The target is VirB7, a putative type IV secretion system lipoprotein from Alphaproteobacteria: MKRIVLAASAALTLAACQPATEPLDGRWQVQQIAGASLGEDVDIWMAFDTANETITGFTGCNDFTAPLSSFSETIAIGPVSEVPAECASIAAATDEQRFLMVLPQVQRQILRGRSLELLPAASGSETLIRLRREDAEG

The starting binder is a 117-residue nanobody: EVQLVESGGGLVQPGGSLTLSCAASGFTFSLLVVAWYRQAPGKKRELVAYILLDGDAKYMKSVKGRFTISRDNAKNSVYLQMNSLRAEDTAVYYCAARHYINGKLYWGQGTLVTVSS

Predicted structure:
Amino acid sequence: MKRIVLAASAALTLAACQPATEPLDGRWQVQQIAGASLGEDVDIWMAFDTANETITGFTGCNDFTAPLSSFSETIAIGPVSEVPAECASIAAATDEQRFLMVLPQVQRQILRGRSLELLPAASGSETLIRLRREDAEG
Amino acid sequence: EVQLVESGGGLVQPGGSLTLSCAASGFTFSLLVVAWYRQAPGKKRELVAYILLDGDAKYMKSVKGRFTISRDNAKNSVYLQMNSLRAEDTAVYYCAARHYINGKLYWGQGTLVTVSS
Repeated sequence: MKRIVLAASAALTLAACQPATEPLDGRWQVQQIAGASLGEDVDIWMAFDTANETITGFTGCNDFTAPLSSFSETIAIGPVSEVPAECASIAAATDEQRFLMVLPQVQRQILRGRSLELLPAASGSETLIRLRREDAEG
Repeated sequence: EVQLVESGGGLVQPGGSLTLSCAASGFTFSLLVVAWYRQAPGKKRELVAYILLDGDAKYMKSVKGRFTISRDNAKNSVYLQMNSLRAEDTAVYYCAARHYINGKLYWGQGTLVTVSS
């Protein structure tokens, strides 16, 4: 009798061990790179998966992945791996180059609700990437 | 203000070669990402090739190996060398540039390339 009650308690313990959603996790739409907005119809996004230490996303031209390390406001993005494709426009090509150039410089993050800023190491430095959380539904 | 002027278009036979030039004036040319677009009659304008600030160049599949884009920052110019021309390459070719920092987009007036016997 007591053994059956302990088994039920173990099941409740497993439910309580479900990982909490990390605020960084999920898909974020790039709004600005180095203080400038993206070109018309350019779509760049990043999806963070802190549990698997990966980023997936779209550079405006290519799907990409990158290693992710994060702790508190400290963040590191490893070398980008891309699936090569043709860019649809010069705007997308330009913004892809801007995006890929700033990613290795990212060392800090500031997250406020649906806004995310990725910054370099030095205090007082300008934000490298401004992002907004994508809604799963409109 | 950046202004772009294309030149070098004309009539050429299939299998021939042509060099297009795009001369830019205004800003420091080294901050421009430059592309060639083309528009055939009745078709949408399409990206042909582009060259990044570091000289890295990309091409649409149908022109890769036949066309070469290059830049000369000292002359504020971009070139499109077109070899092994085909009838389907007939189009108005446009130079376009996007300023790397502020994202402004500039267009030339276009230069006609006709590939015909």

The site is a target loop, E86 to S89, and the helix that follows, I90 to M101. Residues are numbered sequentially along each chain, not by an antibody scheme. Every structure and outcome here is computed rather than measured. Each round mutates the best design so far, called the reference.

## Round 1: V33T + Y50R + L53F + Y100W

Binder V33 rests on target I90 and T94, Y50 on C87 and A93, and Y100 on Q97 and R98, while L53 grazes Q97. Does mutating all four hurt binding?

Prediction: Yes, badly. No reliable bound pose emerges, and the blame cannot be assigned to any one mutation.

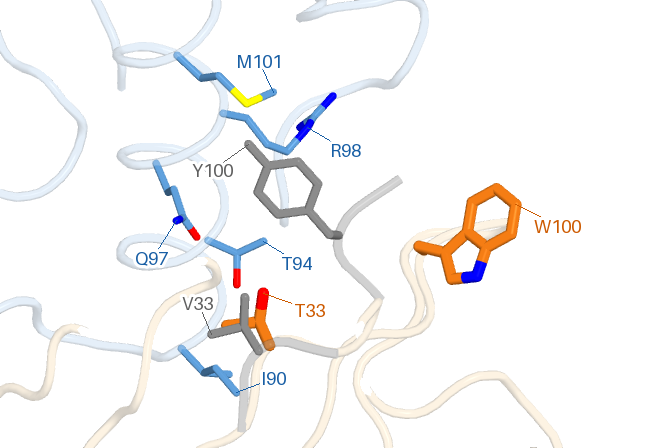
Y100W and V33T, overlaid on the earlier pose near target I90, T94 and R98, with old side chains gray, new ones orange and target residues blue. Only one of the repeated predictions is pictured each time, with dashes for its possible hydrogen bonds; some don't hold up in repeat predictions, and the text doesn't count them.

## Round 2: R98I

Binder R98, in CDR3, lies against target I90, A91 and T94. It hydrogen-bonds to the A91 backbone, forms a salt bridge with D95 and sits near the target's own R98. How does affinity change with isoleucine?

Prediction: Affinity rises, and this becomes the reference. Isoleucine keeps the packing and gives up the polar bonds. A nonpolar fit and relief from like-charge repulsion probably outweigh that loss.

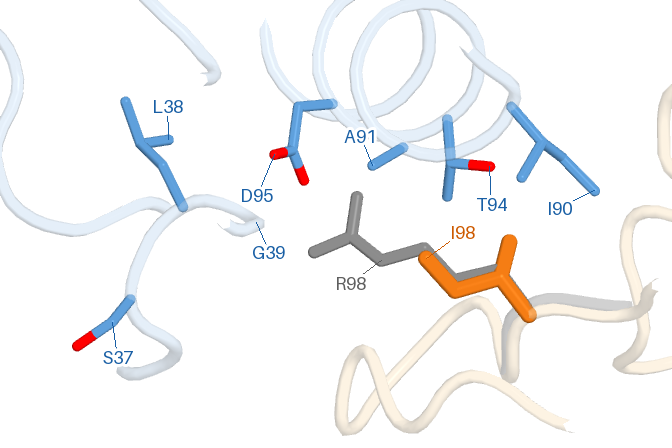
R98I beside target I90, A91, T94 and D95.

## Round 3: Y100F

Binder Y100, also in CDR3, leans on target Q97 and R98. Does the variant lacking its hydroxyl lose affinity?

Prediction: No, affinity is about the same, and the reference stays. Phenylalanine also reaches target T94 and M101, without clear benefit. The hydroxyl appears dispensable.

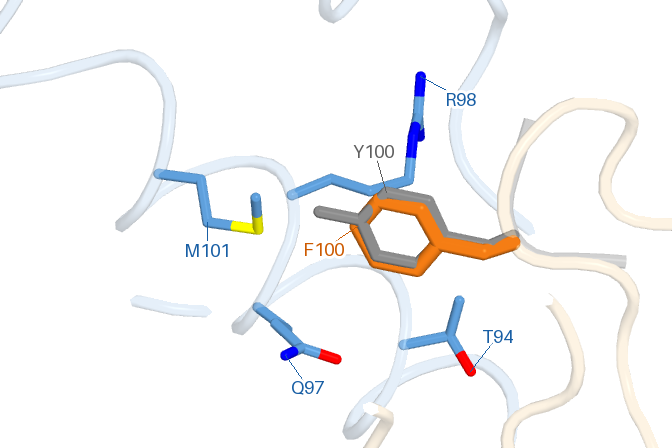
Y100F with target T94, Q97, R98 and M101.

## Round 4: I98L

Binder I98 covers target I90, A91 and T94. Does its isomer leucine impair binding?

Prediction: Yes, binding is impaired. Leucine touches the same residues, but contacts shift elsewhere. Binder K61 loses target E86 and Y100 loses Q97, while gains include a hydrogen bond from binder D54 to Q97. Isoleucine's shape may seat the whole binder better.

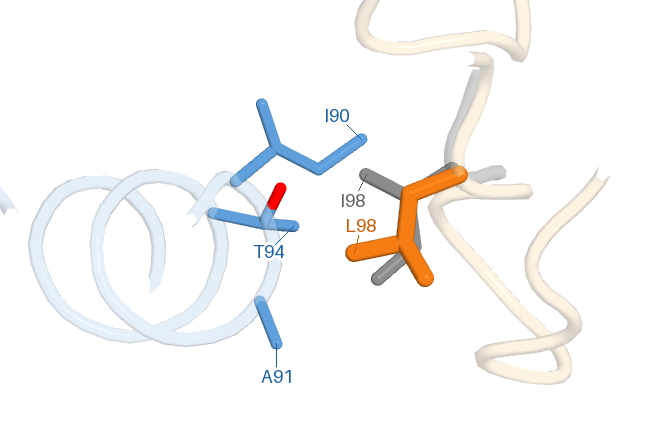
I98L against target I90, A91 and T94.

## Round 5: A97I

Binder A97, early in CDR3, only brushes target I90. How does a bulkier isoleucine affect the bound state?

Prediction: The bound state is destabilised. Isoleucine finds no lasting target contact, so the cost may lie in how it fits within the nanobody.

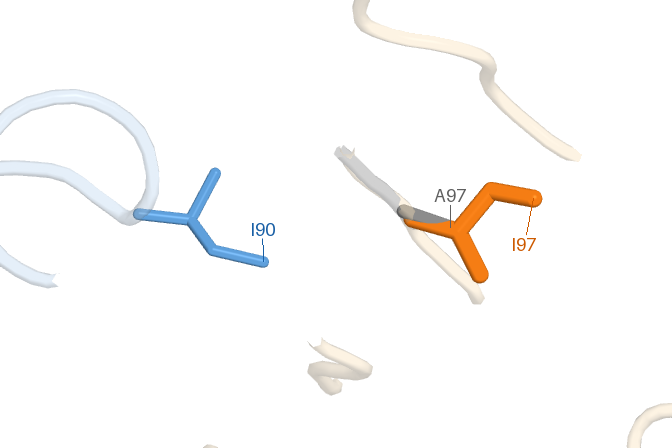
A97I near target I90.

## Round 6: L52N

Binder L52, in CDR2, sits against target Q97. What happens to affinity with a polar asparagine here?

Prediction: Affinity falls sharply. Asparagine hardly reaches Q97, and binder K61 loses its packing against target E86, although Y100 gains target M101. Position 52 seems to need a nonpolar surface against the helix.

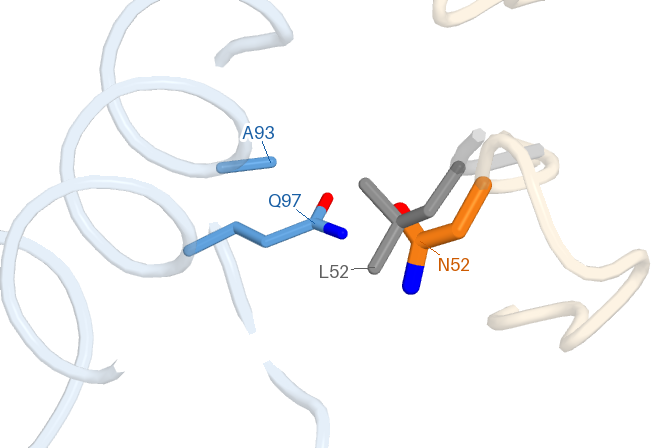
L52N with target A93 and Q97.

## Round 7: A97M

Binder A97, on the fringe of target I90, now becomes methionine. Does this hurt binding?

Prediction: No, binding is essentially unchanged, and the reference keeps alanine. Methionine also just skims I90, while binder L52 picks up target A93. Size alone thus seems not to explain round 5: a flexible chain may fit where isoleucine, branched next to the backbone, does not.

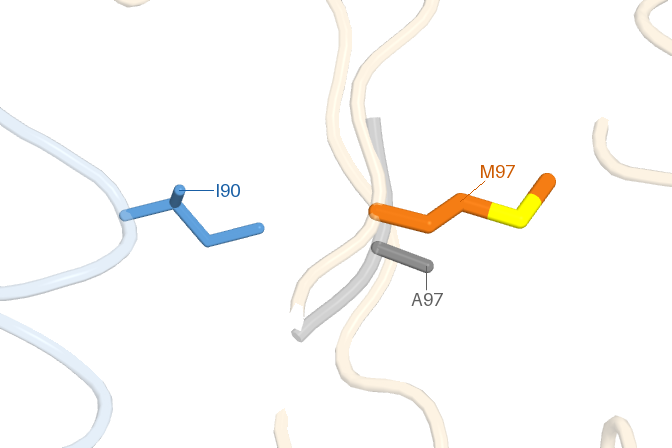
A97M near target I90.

## Round 8: L52F

An aromatic ring replaces binder L52 at its contact with target Q97. Does this variant lose affinity?

Prediction: No, affinity is preserved, and the reference stands. Phenylalanine keeps Q97 and adds target A93. Elsewhere, gains and losses may cancel: binder L47 gains target A88, target T94 trades binder V33 for Y100, and binder K61 loses its backbone hydrogen bond to E86.

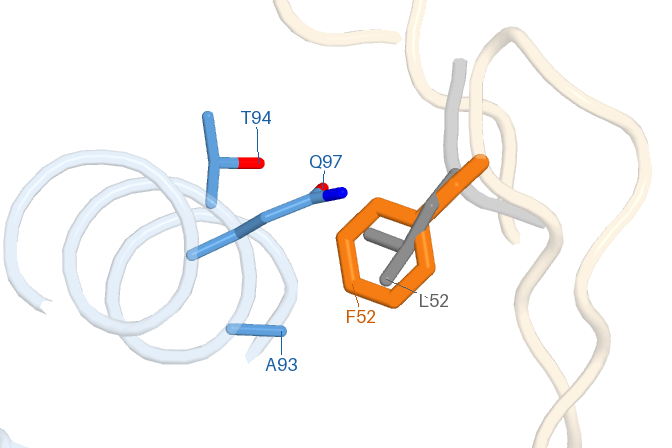
L52F beside target A93, T94 and Q97.

## Round 9: L32Y + L52F + A57S + Y100F

Binder L52 and Y100 both meet target Q97, and Y100 also meets R98. Binder L32 in CDR1 and A57 in CDR2 have no consistent target contact. Does this combination impair binding?

Prediction: No, it improves binding, and all four mutations enter the reference. F52 contacts target A93 and Q97, and F100 spans T94, Q97, R98 and M101. Y32 and S57 stay off the interface. Each phenylalanine is neutral alone, so the rings may cooperate, or the other mutations may help indirectly.

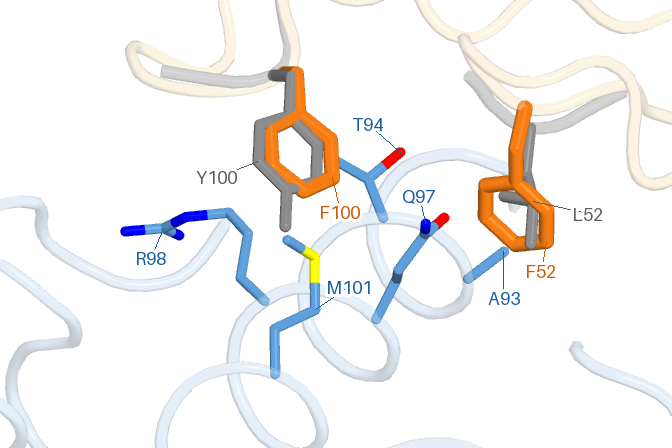
Y100F and L52F along target A93, T94, Q97, R98 and M101.

## Round 10: F100I

Binder F100 lies across target T94, Q97, R98 and M101. What does isoleucine do to the bound state?

Prediction: The bound state is strongly destabilised. Of those contacts, only T94 remains. Being hydrophobic is apparently not enough here without the reach of an aromatic ring.

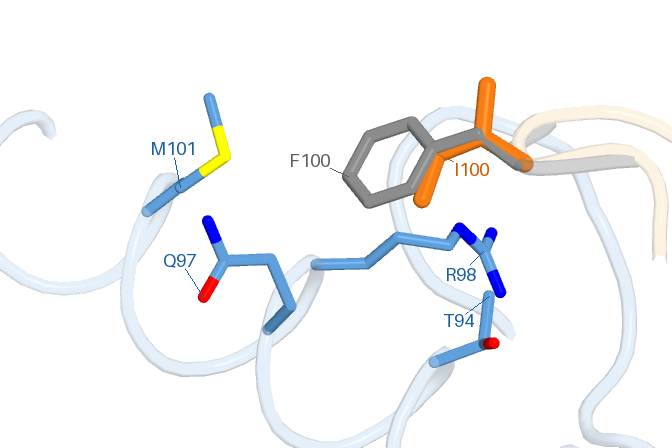
F100I with target T94, Q97, R98 and M101.

## Round 11: A35L

Binder A35, in CDR1, sets its methyl group against target I90. What happens to affinity when leucine is introduced?

Prediction: Affinity falls steeply, and the complex has no convincing pose. Leucine probably takes up the space that I90 needs.

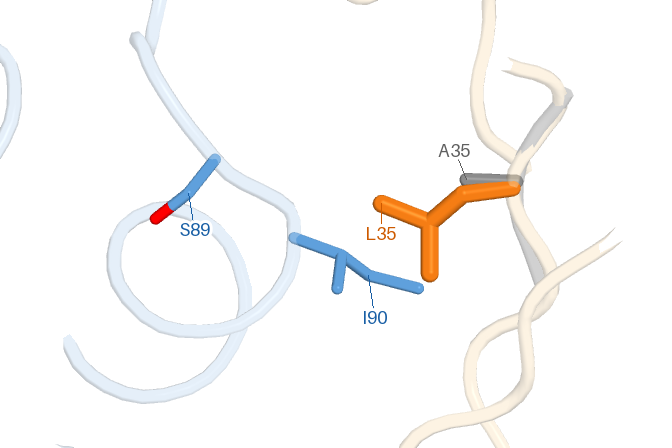
A35L, overlaid on the earlier pose beside target S89 and I90.

## Round 12: V33L + A35Y + F52S + A96M

Binder V33 and A35 cradle target I90, which A96 lightly touches, and F52 covers target A93 and Q97. What happens to affinity when the first three grow and the last shrinks?

Prediction: Affinity drops far below the reference, with no dependable pose. Crowding around I90 and lost packing at 52 would fit rounds 11 and 6, though neither cause is isolated here.

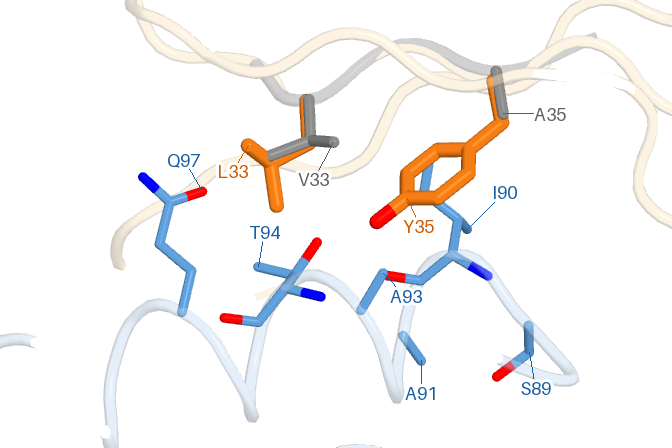
V33L and A35Y, overlaid on the earlier pose around target S89, I90 and T94.

## Round 13: Y50E + H99A + F100V + I101D

Binder Y50 contacts target A93, and F100 spans the helix. Binder H99 grazes target T94, as I101 does A36 and R98. Do these mutations hurt binding?

Prediction: Yes, severely, and no clear pose is found. Removing two aromatic rings from the interface is a plausible cause, but the individual effects cannot be separated.

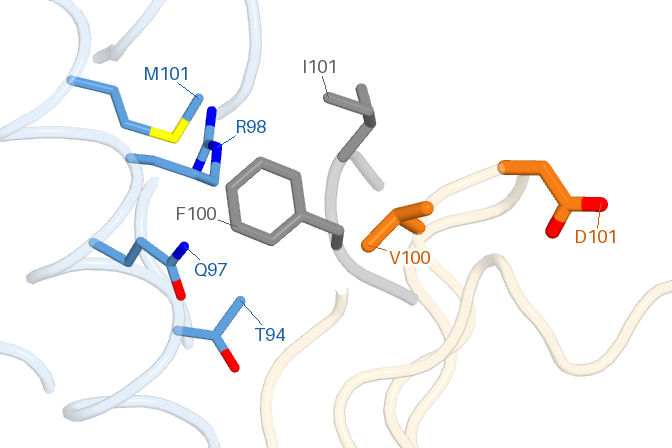
F100V and I101D, overlaid on the earlier pose near target T94, Q97, R98 and M101.

## Round 14: I101D

Binder I101, in CDR3, makes only glancing contact with target A36 and R98. How does affinity change with the aspartate mutation alone?

Prediction: Affinity rises, giving a new reference. Aspartate touches the same residues just as lightly, so contacts do not explain the gain. Its negative charge may complement target R98. The same mutation appears in round 13, showing how a group can mask a useful change.

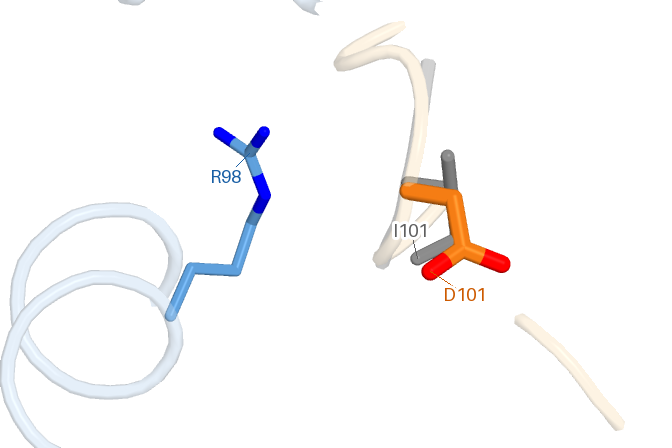
I101D near target R98.

## Round 15: V33T + V34L + F100Y + L105F

Binder V33 presses on target I90 and T94, while V34 and L105 skim I90. Binder F100 lies along the helix, its backbone hydrogen-bonded to target R98. Does this variant lose affinity?

Prediction: Yes, a great deal, and no trustworthy pose remains. Tyrosine at 100 is tolerated in earlier designs, so suspicion falls on the others. They may crowd I90 or, with T33, put a polar group against it.

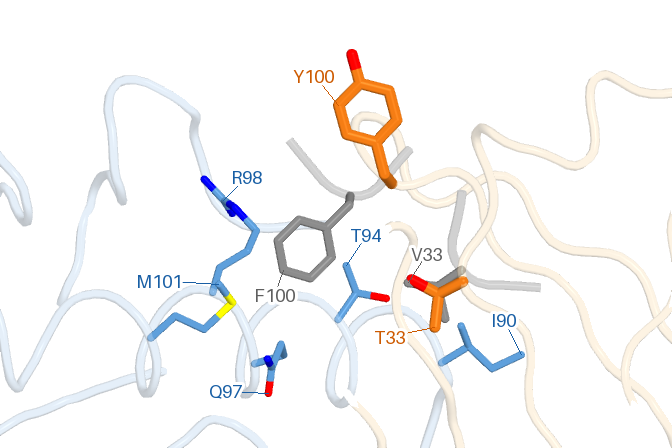
F100Y and V33T with target I90, T94, Q97, R98 and M101.

## What this target wants

The best design comes from round 14 and carries L32Y + L52F + A57S + R98I + Y100F + I101D. Its interface is confidently modelled, and its predicted binding is far better than that of the start.

Its sequence is: EVQLVESGGGLVQPGGSLTLSCAASGFTFSLYVVAWYRQAPGKKRELVAYIFLDGDSKYMKSVKGRFTISRDNAKNSVYLQMNSLRAEDTAVYYCAAIHFDNGKLYWGQGTLVTVSS

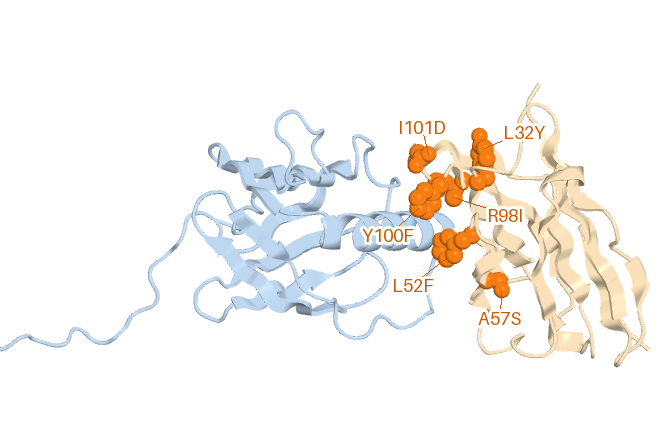
The whole final complex, target pale blue and binder pale orange, with side chains that differ from the start as orange spheres.

The predictions favor a snug, largely nonpolar pocket for target I90, built from binder V33, a small A35, Y37 and I98, with Y37 also hydrogen-bonding to the I90 backbone. At 98, isoleucine beats both arginine and leucine. Framework L47 and K61 contact the adjoining target loop.

Along the helix, where binder Y50 meets target A93, they favor leucine or phenylalanine at binder position 52, an aromatic ring at 100 and aspartate at 101. They argue against extra bulk at 35, isoleucine at 97, a small polar residue at 52 and loss of the ring at 100.